The target was the helix-turn-helix conjugative transposon-like domain-containing protein from Eubacteriales, possibly represented here by just one domain.

Target sequence: MQYNTEFYKLLRQAVYDDTALVRVLDKIMKLINSNSKDDDGEINEDLKSELITYSIELIRNKKIYKKFEI

Starting antibody Fv, numbered sequentially along each chain: VH: EVQLQQSGAELVKPGSSVKISCKTSGDTFTDYVMNWVKQSHGKSLEWIGNIDPDYGVTRYNQKFKGKATLTVDKSSSTAYIQLNSLTSEDSAVYYCARGGFVGGSIYSDAMDYWGQGTTLTVSS VL: DIVMTQSPASLSASVGDTVTITCRASEFIYLSLTWYQQKQGGSPQLLVYAASNLADAVPSRFSGSGSGTQFSLKINRLQPEDFGTYYCQHTFLAPYAFGGGTKLEIK

All structures and binding effects described here were computed and would need to be confirmed by experiment.

## Light-chain Y96

The first change, light-chain Y96->F, was predicted to stabilize the complex. In CDR-L3, the tyrosine had hydrogen-bonded to target R60, whereas phenylalanine only grazed it. The hydroxyl was apparently dispensable, perhaps because R60 already had polar partners in heavy-chain D109 and the light-chain backbone. This design became the reference.

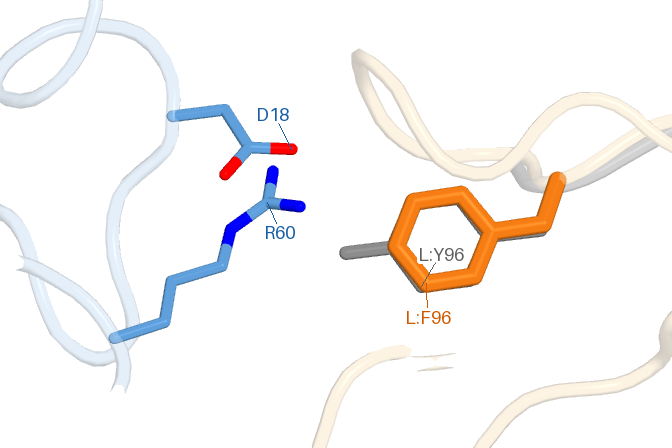
Light-chain Y96->F near target D18 and R60, with the old side chain in gray, the new one in orange and target residues in blue. Throughout, dashed lines are the polar contacts of just the one model drawn; the text goes by what most predictions agree on, which may be fewer bonds.

## Heavy-chain Y107

Predicted affinity fell with heavy-chain Y107->K. The CDR-H3 tyrosine had rested against target E57, R60 and N61, but lysine found no lasting partner. Light-chain F96 gained contact with target R60, while heavy-chain F101 lost target N61. A flexible, charged chain was probably a poor substitute for the broad ring, so tyrosine stayed.

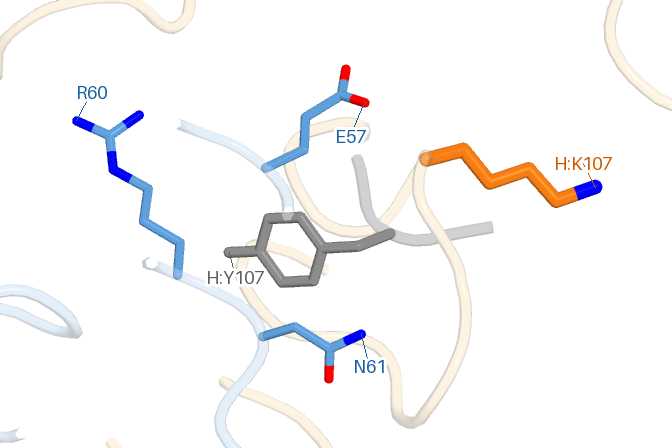
Heavy-chain Y107->K with target E57, R60 and N61.

## Heavy-chain T30

Heavy-chain T30->W was predicted to destabilize the complex strongly and was dropped. This CDR-H1 position hydrogen-bonded to target K62 through its backbone both before and after, so the contacts did not explain the loss.

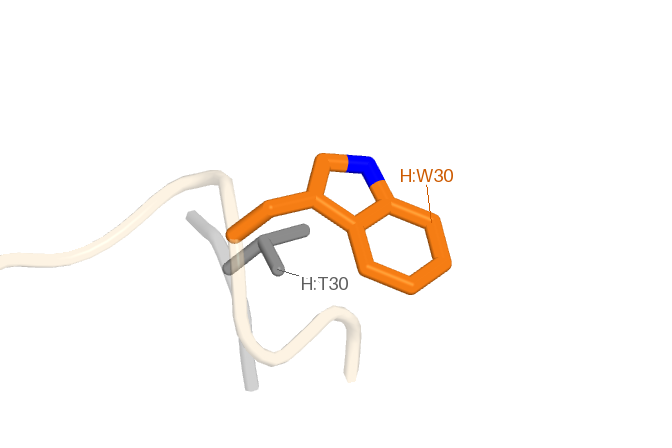
Heavy-chain T30->W, with no target residue near enough to draw.

## Back to heavy-chain Y107

With heavy-chain Y107->L, predicted affinity fell sharply. Leucine merely brushed target E57 and N61 and lost R60. Heavy-chain T30, Y32 and I106 gained contacts with target K66, K63 and N61, respectively, but heavy-chain F101 left target N61 and K63, and light-chain L93 left target V22. Hydrophobicity alone did not seem to replace the ring, and the reference stood.

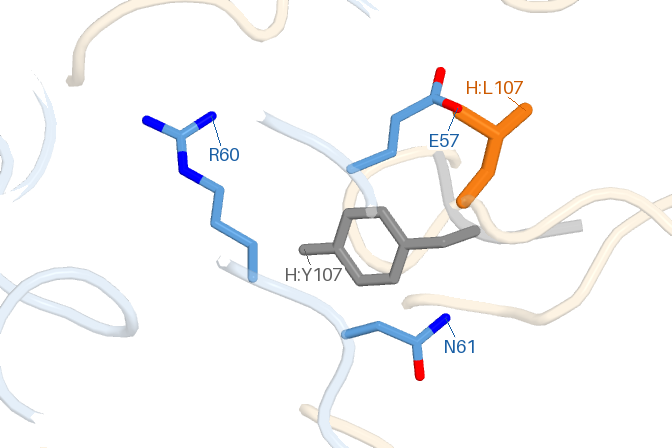
Heavy-chain Y107->L beside target E57, R60 and N61.

## Light-chain S32

Light-chain S32->L raised predicted affinity. The CDR-L1 serine had hardly reached target T53, while leucine settled against both T53 and I56. It likely covered nonpolar surface on this helix that serine was too short to bury. The design, now carrying light-chain F96 and L32, became the reference.

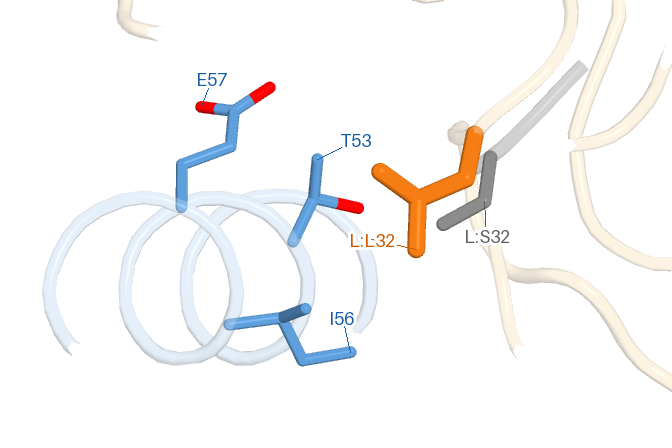
Light-chain S32->L with target T53, I56 and E57.

## Light-chain L31

Next door, light-chain L31->N was predicted to destabilize the complex. The backbone hydrogen bond to target T53 survived, but side-chain contact shifted from target E50 and T53 to S49 and T53. The polar amide probably covered this stretch of helix less favorably, and leucine was kept.

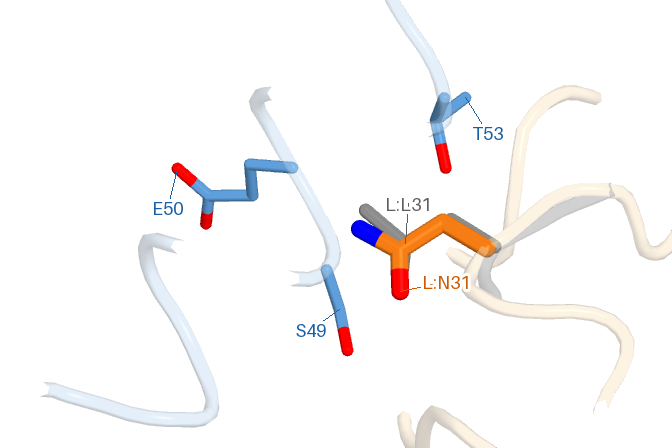
Light-chain L31->N near target S49, E50 and T53.

## Light-chain Y30

A large fall in predicted affinity followed light-chain Y30->I. The CDR-L1 tyrosine had lain against target S49 and I52, but the antibody now adopted a different pose, with isoleucine meeting target L11 and I59. This suggested that the ring helped hold the original orientation. The change was discarded.

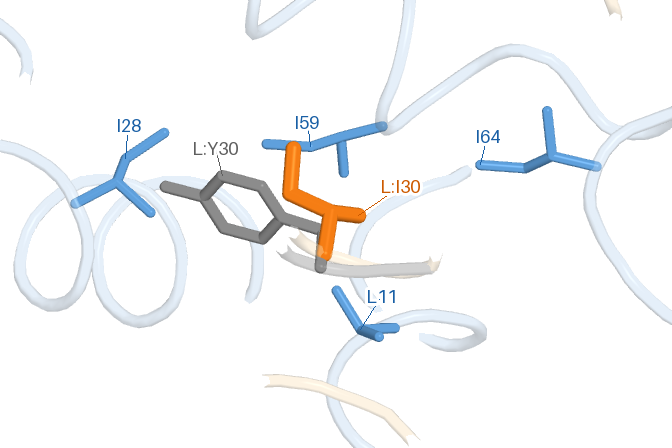
Light-chain Y30->I with target L11, I28, I59 and I64, the old binder overlaid on the new pose.

## Heavy-chain D54

Heavy-chain D54->M left predicted affinity essentially unchanged. The CDR-H2 aspartate had formed a salt bridge with target K66, which methionine only skimmed. That ion pair may have been worth little, as is common where water competes for the charges. The reference kept aspartate.

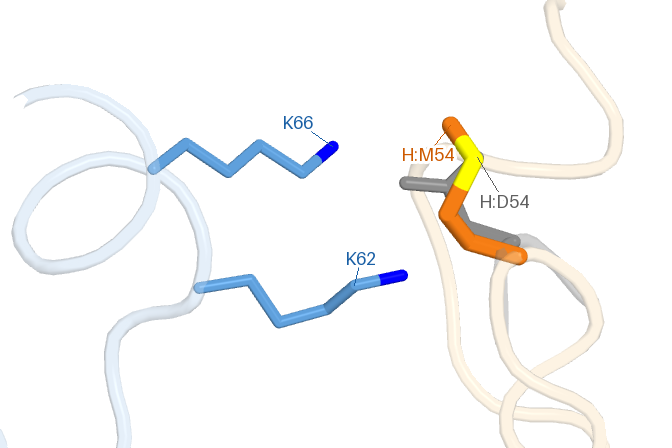
Heavy-chain D54->M near target K62 and K66.

## Light-chain L32

Light-chain L32->G was predicted to destabilize the complex severely, and no reliable binding pose emerged. Glycine removed the side chain that had covered target T53 and I56 and may also have loosened CDR-L1. Leucine stayed.

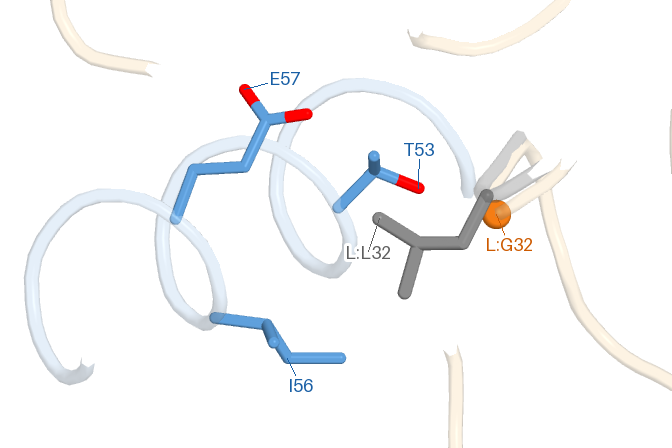
Light-chain L32->G with target T53, I56 and E57.

## Heavy-chain Y107 in the newer reference

Heavy-chain Y107->L, now made alongside light-chain L32, lowered predicted affinity. Leucine held no steady contact where tyrosine had met target E57, R60 and N61. New hydrogen bonds from heavy-chain R59 to the target Y16 backbone and from heavy-chain S108 to target E57 apparently did not compensate. Tyrosine was retained, having been favored in both backgrounds.

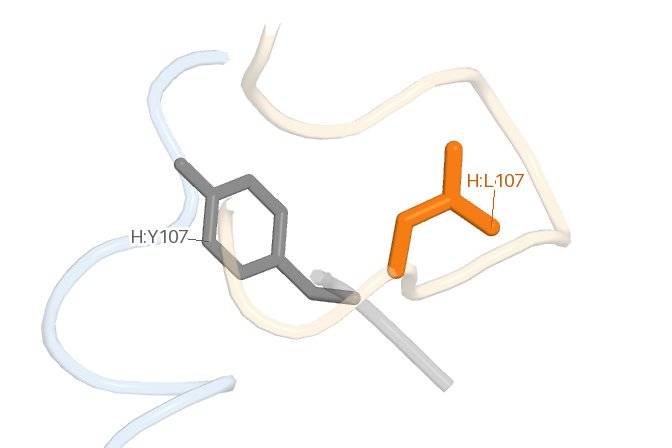
Heavy-chain Y107->L, with the old binder overlaid on the new pose and no target residue near enough to draw.

## Heavy-chain R59

The complex was predicted to be less stable with heavy-chain R59->L. The CDR-H2 arginine had leaned on target Y16 and formed a salt bridge with target D18, although it sat close to the like charge of target R60. Leucine kept only a glancing contact with Y16. Arginine's attractions seemed to outweigh its repulsion, and it stayed.

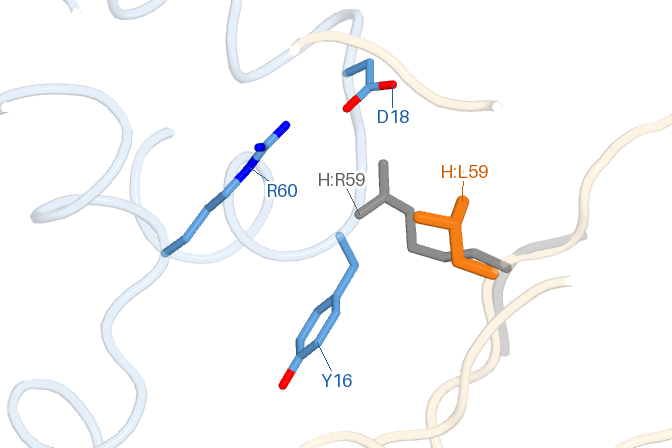
Heavy-chain R59->L with target Y16, D18 and R60.

## Heavy-chain Y32

Predicted affinity held about level with heavy-chain Y32->W. Both rings sat at the fringe of target K62 and K63, so the larger one added no real contact from CDR-H1. The reference was unchanged.

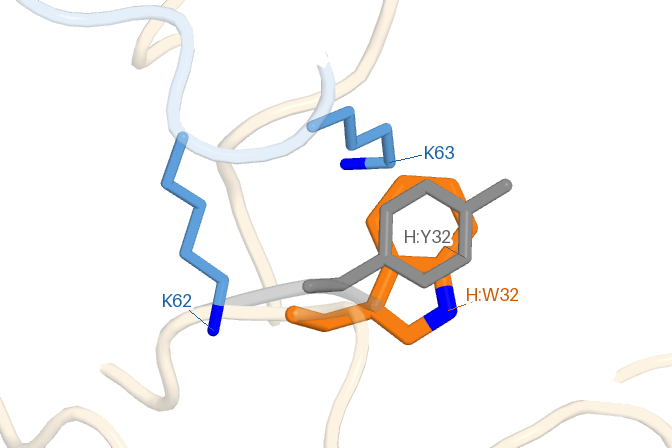
Heavy-chain Y32->W near target K62 and K63.

## Heavy-chain Y55

Heavy-chain Y55->K brought a steep fall in predicted affinity, and the antibody could not be placed with confidence. The tyrosine had no steady target contact, so no lost interaction accounted for this. Lysine may have been repelled by nearby target R12 and K66, or the ring may have supported CDR-H2. The change was dropped.

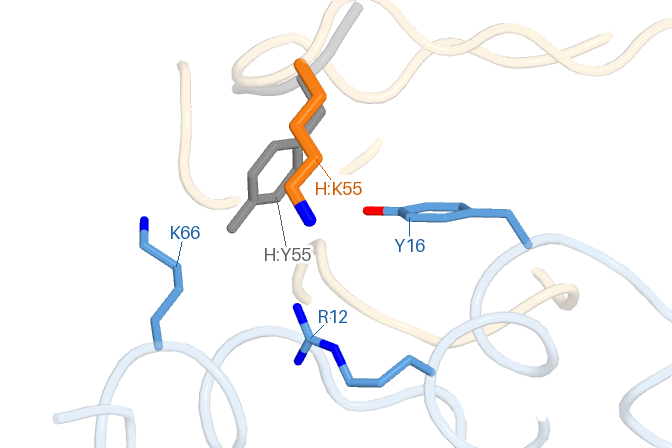
Heavy-chain Y55->K, overlaid on the earlier design's pose, with target R12, Y16 and K66.

## Light-chain A94

Light-chain A94->H had no appreciable effect on predicted stability. Histidine kept the CDR-L3 backbone hydrogen bond to target D18 and added one from its side chain. Meanwhile, heavy-chain R59 lost both its salt bridge to D18 and its unfavorable closeness to target R60. These effects may have cancelled, and alanine remained.

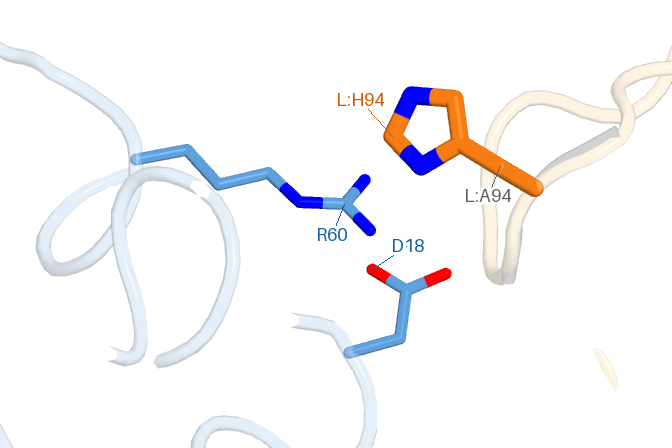
Light-chain A94->H beside target D18 and R60.

## Light-chain L93

Predicted affinity fell when light-chain L93->N was introduced. The CDR-L3 leucine had touched target D18 and V22, but asparagine reached only D18. Losing the hydrophobic contact with valine was the likely cost, so leucine was kept.

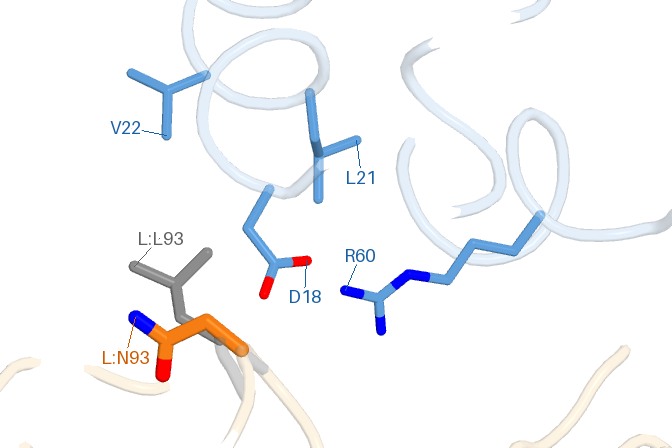
Light-chain L93->N with target D18, L21, V22 and R60.

## Back to light-chain L93

Light-chain L93->D was predicted to destabilize the complex greatly and was also set aside. Like asparagine, aspartate lost target V22, but it additionally put a negative charge against target D18, which plausibly explained the larger penalty. Heavy-chain I106 gained contact with target E57, apparently to little benefit.

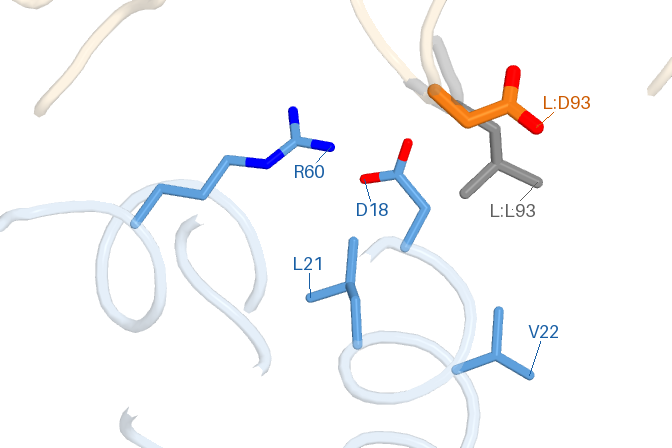
Light-chain L93->D with target D18, L21, V22 and R60.

## Heavy-chain I106

With heavy-chain I106->F, predicted affinity stayed about the same. The CDR-H3 isoleucine had only brushed target E57, and phenylalanine made no persistent contact, so there seemed little to lose. The reference kept isoleucine.

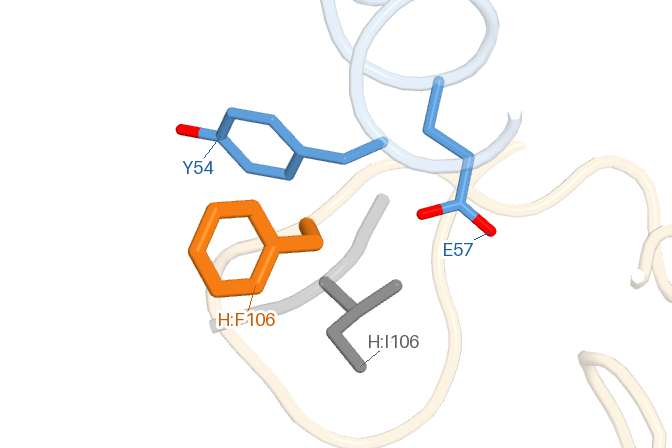
Heavy-chain I106->F near target Y54 and E57.

## Back to light-chain L32

Light-chain L32->Y lowered predicted affinity sharply and gave no dependable pose. The ring may have been too bulky for the space leucine occupied against target T53 and I56. Together with serine and glycine, this pointed to a preference for a medium-sized hydrophobic side chain, and leucine stayed.

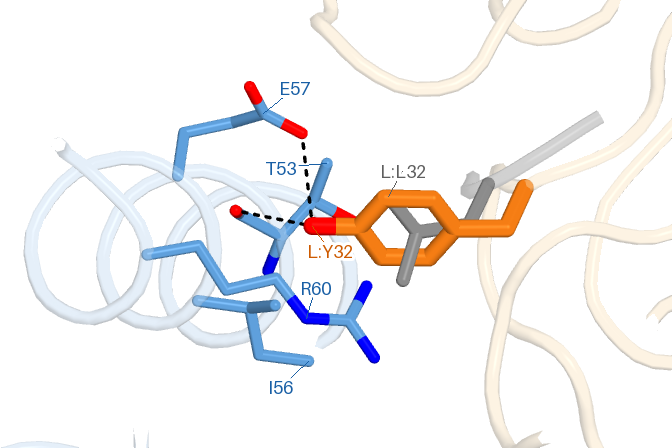
Light-chain L32->Y with target T53, I56, E57 and R60.

## The final design and what the target favors

The best design carried light-chain Y96->F + S32->L. Its predicted affinity was far higher than that of the starting antibody, although its interface was modelled with only moderate confidence.

Final sequence: VH: EVQLQQSGAELVKPGSSVKISCKTSGDTFTDYVMNWVKQSHGKSLEWIGNIDPDYGVTRYNQKFKGKATLTVDKSSSTAYIQLNSLTSEDSAVYYCARGGFVGGSIYSDAMDYWGQGTTLTVSS VL: DIVMTQSPASLSASVGDTVTITCRASEFIYLLLTWYQQKQGGSPQLLVYAASNLADAVPSRFSGSGSGTQFSLKINRLQPEDFGTYYCQHTFLAPFAFGGGTKLEIK

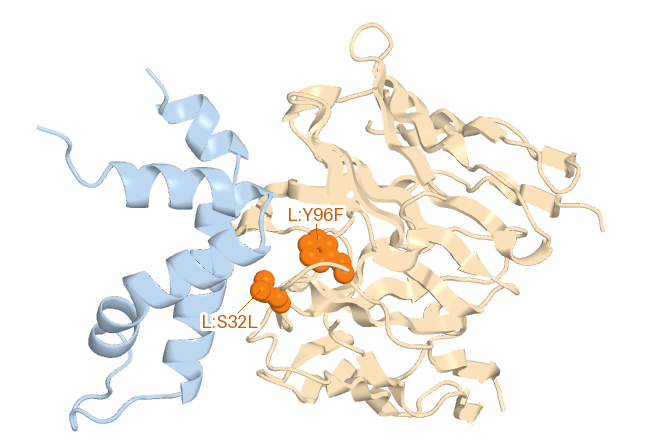
The whole final complex, with the target in pale blue, the antibody in pale orange and the side chains that differ from the start as orange spheres.

The predictions favored aromatic and hydrophobic cover along the target helix from S49 to R60. That meant tyrosine at light-chain 30, leucines at light-chain 31 and 32, and tyrosine at heavy-chain 107. Leucine was also preferred at light-chain 93, against target V22, as was phenylalanine over tyrosine at light-chain 96.

Among the charged contacts, heavy-chain R59 was favored beside target Y16 and D18, while the salt bridge from heavy-chain D54 appeared dispensable. Heavy-chain D31, D52 and D109 paired with target K66, K62 and R60, respectively, and light-chain T91 and F92 offered R60 backbone hydrogen bonds, but these positions were never varied.

The predictions argued against polar residues at light-chain 31 and 93, especially an acid facing target D18, and against either glycine or tyrosine at light-chain 32. They also disfavored replacing the rings of light-chain Y30 and heavy-chain Y107, or placing tryptophan at heavy-chain 30 or lysine at heavy-chain 55. Larger rings at the margins, at heavy-chain 32 and 106, brought no predicted gain.